User: The target is glutamyl-tRNA amidotransferase from the Microgenomates group.

Target sequence: MDFKAQLMDQMKQAMKARDSVRVGTLRYLLSELKNAEIDQGELTPEAVTKVITKQVKQMKDALKDFVAAGRDEIVAEESQKIAILEEFLPDQMSDEDLEVLVSEVVSGTDERNMGKLIGMVMSKVSGQADGGRVSAAVKKALS

Starting binder: MSERRRREGDILFRLLIRYAIRTGNRRLERKVRSAMEEGRIDEAVWIIAGLDAPAREEIIREFEEELERER

Folding the sequences together gives this model.
Amino acid sequence: MDFKAQLMDQMKQAMKARDSVRVGTLRYLLSELKNAEIDQGELTPEAVTKVITKQVKQMKDALKDFVAAGRDEIVAEESQKIAILEEFLPDQMSDEDLEVLVSEVVSGTDERNMGKLIGMVMSKVSGQADGGRVSAAVKKALS
Amino acid sequence: MSERRRREGDILFRLLIRYAIRTGNRRLERKVRSAMEEGRIDEAVWIIAGLDAPAREEIIREFEEELERER
Repeated sequence: MDFKAQLMDQMKQAMKARDSVRVGTLRYLLSELKNAEIDQGELTPEAVTKVITKQVKQMKDALKDFVAAGRDEIVAEESQKIAILEEFLPDQMSDEDLEVLVSEVVSGTDERNMGKLIGMVMSKVSGQADGGRVSAAVKKALS
Repeated sequence: MSERRRREGDILFRLLIRYAIRTGNRRLERKVRSAMEEGRIDEAVWIIAGLDAPAREEIIREFEEELERER
């Protein structure tokens, strides 16, 4: 499936619906993907997900500063953009499912090095949990 | 977009340009000027989000100061 074609179609639908926030969000994402393609060539689906995940993280970090500054309209607008980007990410694993997965990994090996265990779990979550969640869950399982 | 939100975006663009000039960051300056010239007010926050934390914090602090002066 051509992800850029999917984005362009969604932009056309958003234009018909006069959803200007979605149009702007998808336009900016396409620009970022094109920039990444200049550096890397054609992007795999995994690379596309990585670009989107990075954008979401950066926006969430910046949003904390605007929340602290009390700029409610900026916060509301940026929250809408984050939600739109998140539509393209895999559903996130629940804390319960992550704890089960981590427990299975830890019980299935004699390995006790944090970094190696985190790597083993990260290979199994397939993007459904970020490294911070995984690290915390592994630390909890070993404590 | 409300007039207040548009004015806030214009302030953020101005601060981003000042920061880019002050730090000699020509890539940032071109990016911001391009967005300004095309009226893409919504991109000011996107651009700030892409800066490292110290730069982002500095610009947002200046933004708050500018808003207080214009009250």

Model: Every structure and outcome here is a computed prediction, with no experiment to confirm it.

User: Should I expect Trp46Asp/Ala49Met in the binder to boost binding?

Model: No, expect a steep decline. On the binder's third helix, Trp46 lies against target Tyr28, Met59 and Lys81, and Ala49 against target Gln58 and Met59. The variant has no reliable placement. Burying a charge or crowding the alanine's site could be responsible.

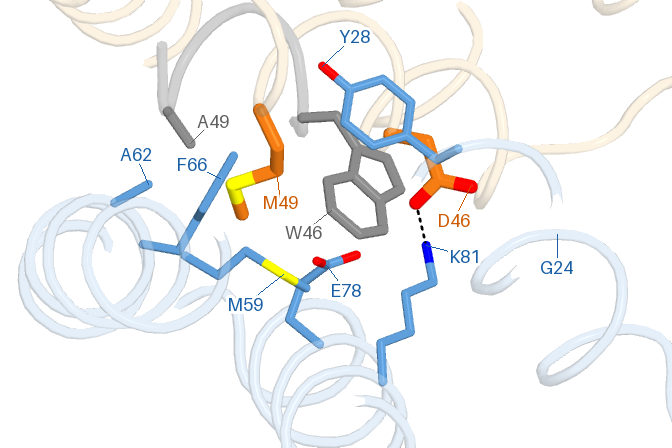
Trp46Asp/Ala49Met, with old side chains gray, new ones orange, and target residues including Tyr28, Met59 and Lys81 blue. Only one of the repeated predictions is pictured each time, with dashes for its possible hydrogen bonds; the text counts only contacts that most of the models share.

User: Does Glu43Gln/Val45Ile leave binding intact?

Model: No, it impairs predicted binding. Binder Gln43 only grazes target Tyr28, where glutamate rests against it. Ile45 keeps valine's contacts with target Phe66 and Glu78 and adds Ile74, but binder Ser2 loses its hydrogen bond to target Glu73.

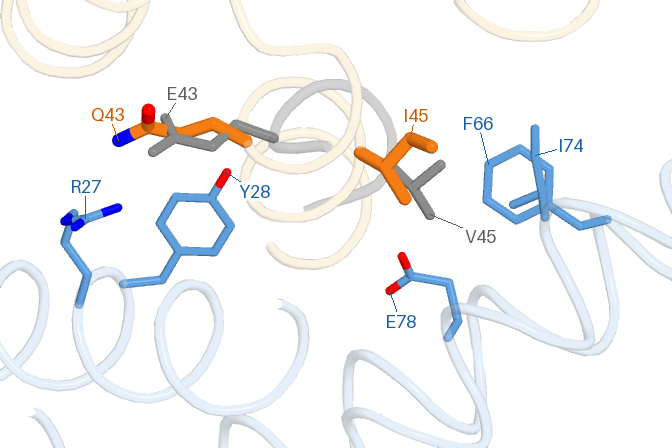
Glu43Gln/Val45Ile with target Tyr28, Phe66 and Ile74.

User: Would Ala49Arg/Gly50Met tighten or loosen the grip on the target?

Model: Loosen it greatly, by prediction. Two tiny binder residues near target Gln58 become long ones, and no dependable complex emerges. There may be too little room for them.

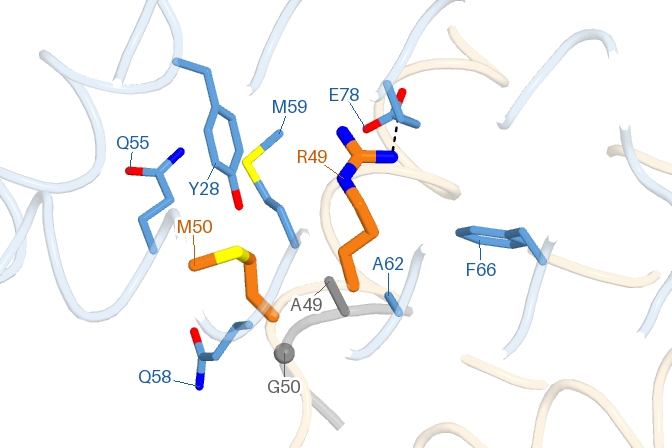
Ala49Arg/Gly50Met with target Gln58 and Met59.

User: What happens to affinity when Ala49Phe/Ile60Asp is introduced?

Model: Predicted affinity falls sharply, and the binding arrangement becomes uncertain. Phenylalanine may crowd target Met59. Ile60, on the binder's fourth helix, leans on target Asp65 and Phe66, where aspartate could be repelled by the like charge.

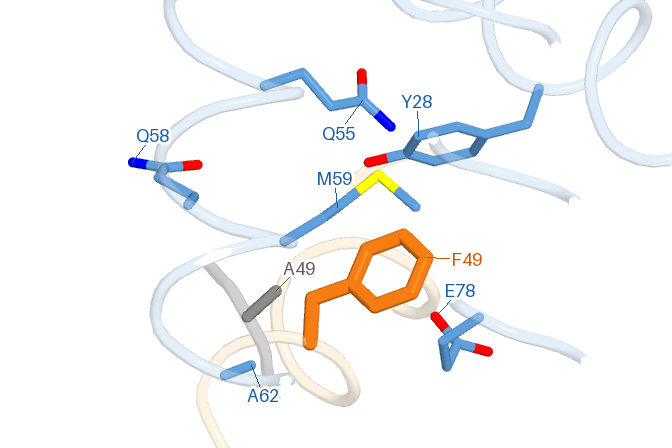
Ala49Phe with target Gln58, Met59 and Ala62.

User: Would Glu43Ala/Ile48Gly hurt how this binder sticks?

Model: Yes, it's predicted to hurt badly, leaving no trustworthy docking. In the parent sequence, Glu43 meets target Tyr28 and Ile48 brushes target Phe66. Both replacements remove surface, and glycine may also destabilize the helix.

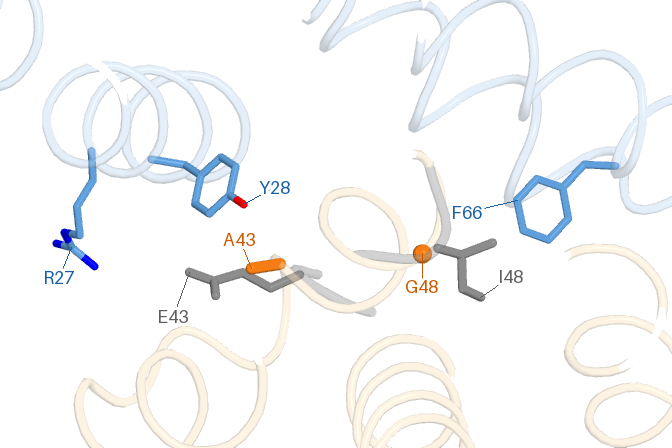
Glu43Ala/Ile48Gly with target Arg27, Tyr28 and Phe66.

User: Should I expect Glu8Val/Ile48Gln to boost binding?

Model: No, expect a large decline. On the binder's first helix, Val8 trades glutamate's salt bridge with target Arg71 for contact with Ile74. Binder Gln48 meets target Phe66 more fully than isoleucine does, apparently without compensating.

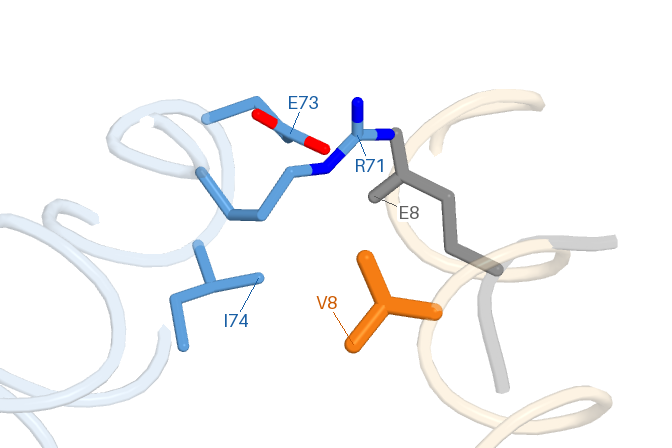
Glu8Val with target Arg71 and Ile74.

User: Does Arg40His/Trp46Met leave binding intact?

Model: Yes, and it improves predicted binding, so this variant becomes the parent sequence. Binder loop residue Arg40 puts a positive charge beside target Arg27, whereas histidine nestles against that arginine and hydrogen-bonds to it. Binder Glu43 also gains a salt bridge there. Met46 keeps target Tyr28, Met59 and Lys81 while giving up Thr25 and Leu85. Relieved repulsion is plausible, though neither replacement is tested alone.

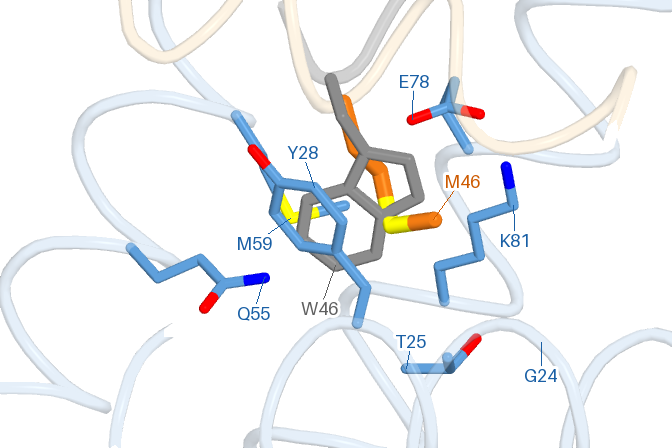
Trp46Met with target Tyr28, Met59 and Lys81.

User: Would His40Glu/Gly50Tyr tighten or loosen the grip?

Model: Loosen it severely in the prediction, with no settled placement. Glutamate might suit target Arg27, but it replaces histidine's established contact, and tyrosine may not fit where binder Gly50 approaches target Gln58.

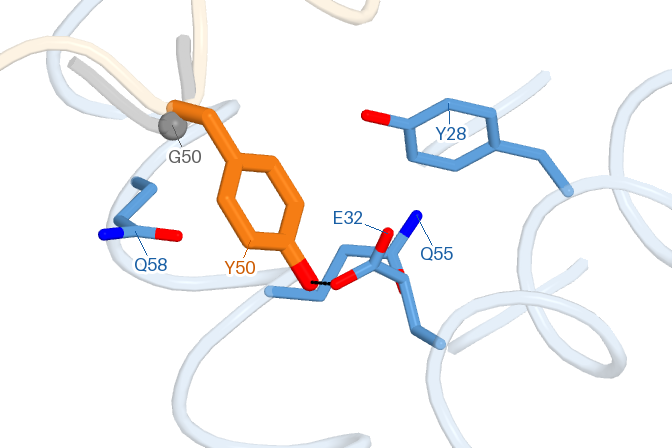
Gly50Tyr with target Tyr28, Gln55 and Gln58.

User: What happens to affinity with Ile48Tyr/Ile60Val?

Model: Predicted affinity rises, and both replacements join the parent sequence. Binder Ile48 has no consistent partner, whereas tyrosine lies across target Ala62, Asp65 and Phe66 and hydrogen-bonds to Asp65. The shorter Val60 loses target Phe66 and only skims Asp65. The ring's new contacts may outweigh that loss.

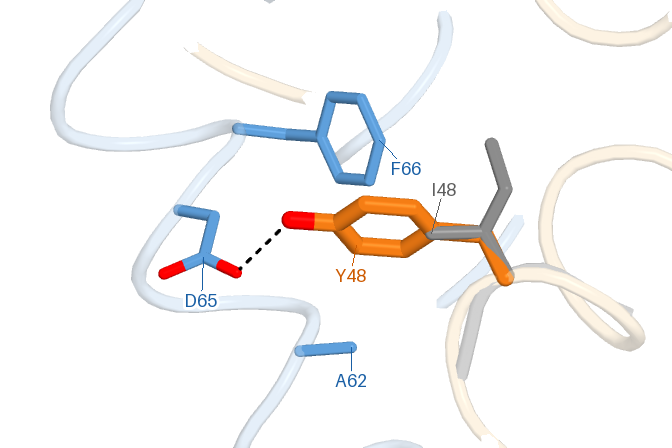
Ile48Tyr with target Ala62, Asp65 and Phe66.

User: Would His40Phe/Asp42Asn hurt how the binder sticks?

Model: Yes, it's predicted to hurt. Binder Phe40 still touches target Arg27 but lacks histidine's hydrogen bond, a possible cause. Asn42 preserves aspartate's backbone hydrogen bond to target Lys81 and adds packing there.

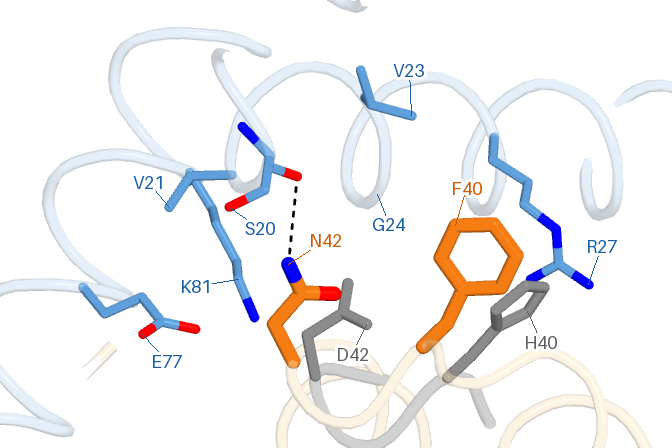
His40Phe/Asp42Asn with target Arg27 and Lys81.

User: Should I expect Glu43Asp/Glu64Met to boost binding?

Model: No, expect no real change. Binder Asp43 keeps target Tyr28 and forms a salt bridge with Arg27, while Met64 keeps target Ala69 and adds Arg71. Losses elsewhere, including binder Phe63 against target Arg71, may offset this. Neither replacement is kept.

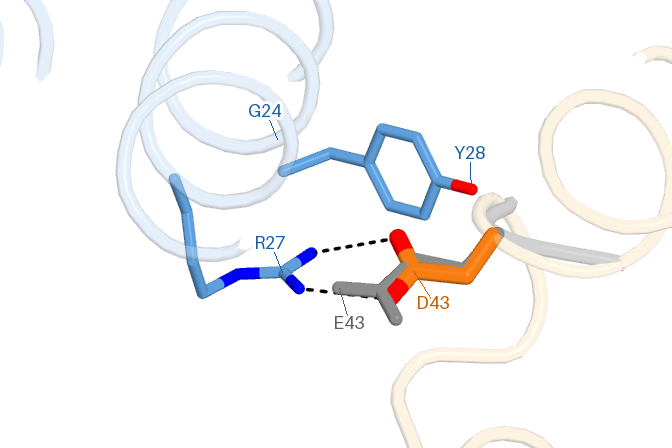
Glu43Asp with target Arg27 and Tyr28.

User: Does Arg14Pro/Val45Ala leave binding intact?

Model: No, modelled binding suffers heavily. Binder Ala45 retains target Phe66 and Glu78 but loses Ile74. Binder position 14 has no stable contact either way, yet proline could distort the first helix, whose Arg5 lets go of target Glu73 and Ile74.

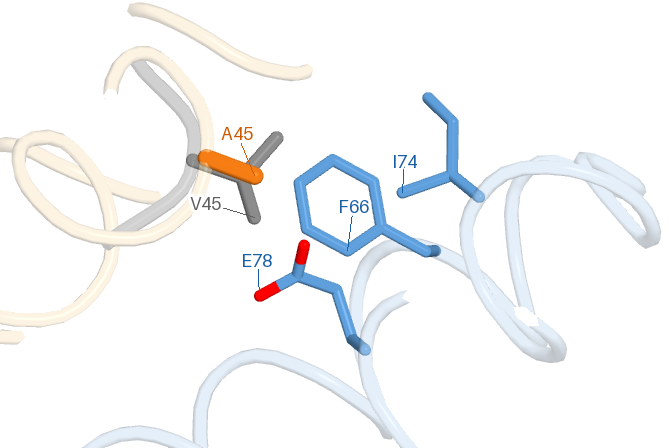
Val45Ala with target Phe66, Ile74 and Glu78.

User: Would Met1Phe/Asp42Leu tighten or loosen the grip?

Model: It's expected to loosen it a lot. Binder residue 1 stays peripheral, and Leu42 retains the backbone hydrogen bond to target Lys81 while adding contact with Ser20. These contacts don't explain the drop.

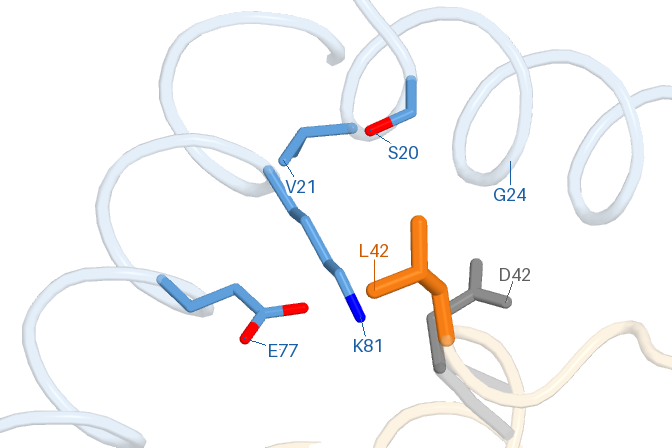
Asp42Leu with target Ser20 and Lys81.

User: What happens to affinity when Arg4Tyr/Lys31Arg is introduced?

Model: Computed affinity falls steeply. Two salt bridges disappear: binder Arg4 with target Glu73, and binder Lys31 with target Glu32. The new residues hydrogen-bond to target Glu77 and Ser31 respectively, which may be poor substitutes for charge pairing.

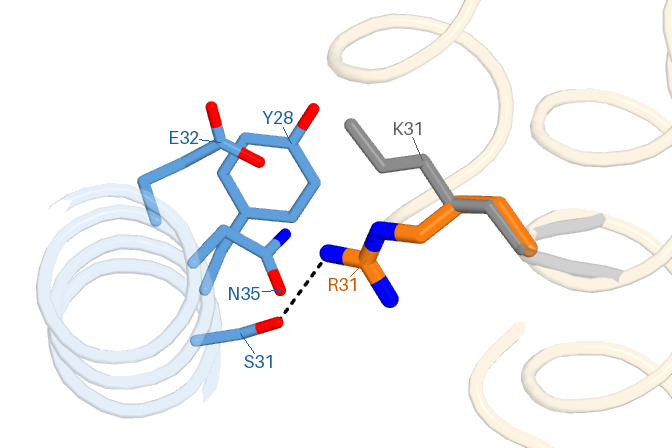
Lys31Arg with target Tyr28, Ser31 and Glu32.

User: Would Ser2Lys/Glu8Tyr hurt how the binder sticks?

Model: Yes, the predicted harm is large. Binder Lys2 loses serine's hydrogen bond to target Glu73. Tyr8 keeps target Ile74 and hydrogen-bonds to Glu77, but gives up the salt bridge with target Arg71. Either loss could matter.

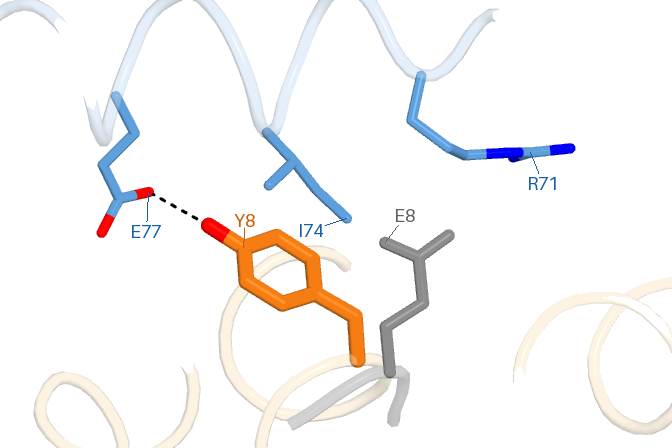
Glu8Tyr with target Arg71, Ile74 and Glu77.

User: Should I expect Glu8Gly/Glu43Asp to boost binding?

Model: No, expect a decline. Binder Asp43 again pairs with target Arg27, but Gly8 cannot form the salt bridge with target Arg71. Since Glu43Asp also appears in a neutral variant, glycine is the likelier cause.

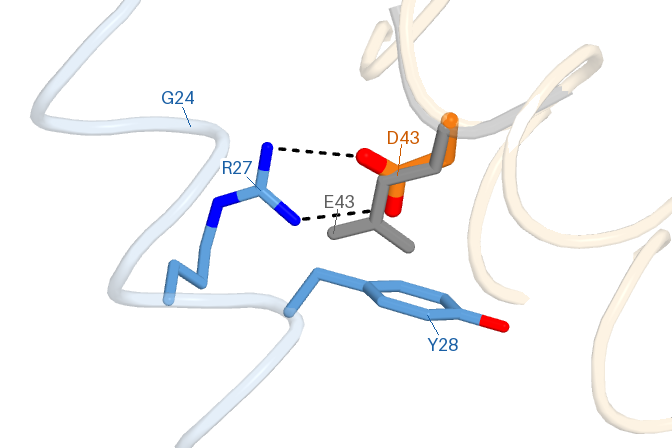
Glu43Asp with target Gly24, Arg27 and Tyr28.

User: Does Met46Phe/Ala49His leave binding intact?

Model: No, predicted binding is far weaker, with no convincing bound arrangement. Both original binder residues touch target Met59, where two rigid rings may be too bulky.

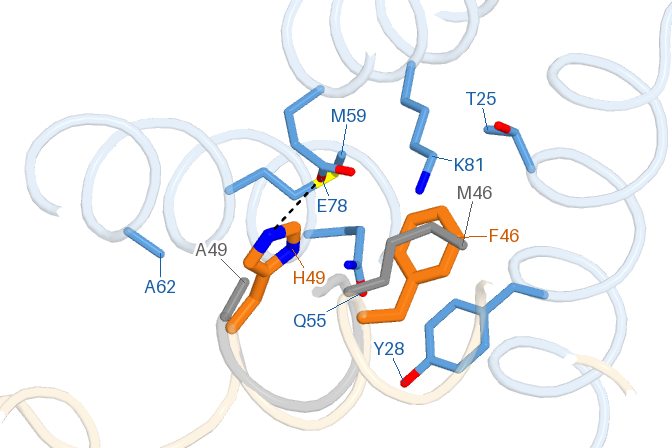
Met46Phe/Ala49His with target Tyr28, Met59 and Lys81.

User: Would Met46Arg/Ile47Leu tighten or loosen the grip?

Model: Loosen it, as modelled. Binder Arg46 keeps target Tyr28 and Met59 but loses Lys81, perhaps through charge repulsion. Leu47 hardly reaches target Tyr28, which isoleucine presses against.

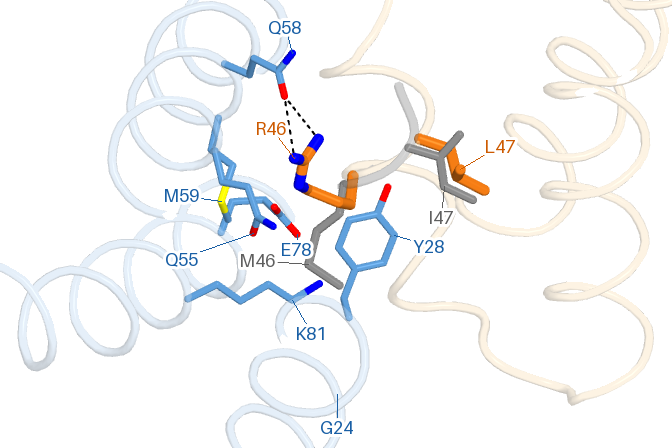
Met46Arg/Ile47Leu with target Tyr28, Met59 and Lys81.

User: What happens to affinity with Val45Pro/Val60Ile?

Model: Predicted affinity rises, making this the parent sequence. Binder Pro45 meets target Phe66, Ile74 and Glu78 as valine does, and sits early in its helix, where proline is more easily tolerated. Restoring Ile60 recovers packing against target Asp65 and Phe66. That may explain the gain, but the two effects aren't separated.

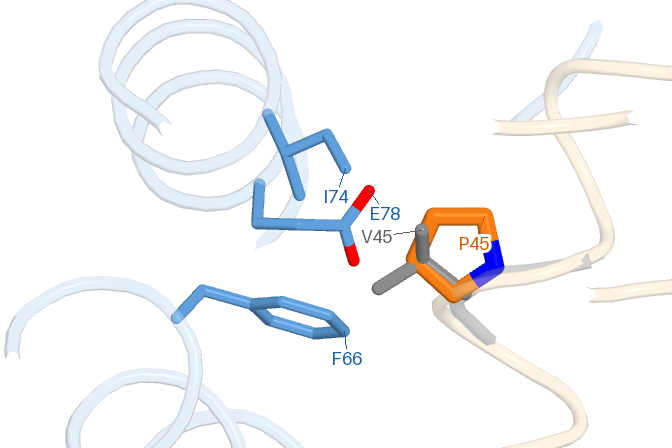
Val45Pro with target Phe66, Ile74 and Glu78.

User: Which design is best overall?

Model: That latest variant, which carries Arg40His/Val45Pro/Trp46Met/Ile48Tyr and is predicted to bind far better than the start.

Its sequence is: MSERRRREGDILFRLLIRYAIRTGNRRLERKVRSAMEEGHIDEAPMIYAGLDAPAREEIIREFEEELERER

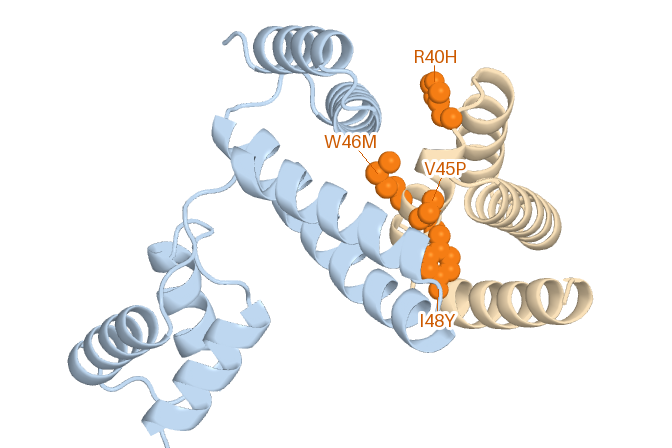
The final complex, with the target pale blue, the binder pale orange, and side chains that differ from the start as orange spheres.

User: What does this target want from a binder?

Model: The replacements come in pairs, so preferences at single positions are inferences. At the center, the predictions favor uncharged packing: binder Met46 against target Tyr28, Met59 and Lys81, a compact Pro45 against target Phe66, Ile74 and Glu78, and binder Tyr48 and Ile60 over target Asp65 and Phe66.

Around that, they favor matched polar partners. Binder His40 hydrogen-bonds to target Arg27, and binder Ser2 to target Glu73. Binder Glu8, Arg4 and Lys31 form salt bridges with target Arg71, Glu73 and Glu32 respectively.

In the binder, the predictions argue against enlarging Ala49 or Gly50, putting a charge at 46 or 60, removing the acid at 8 or 42, and placing glycine at 48 or proline at 14.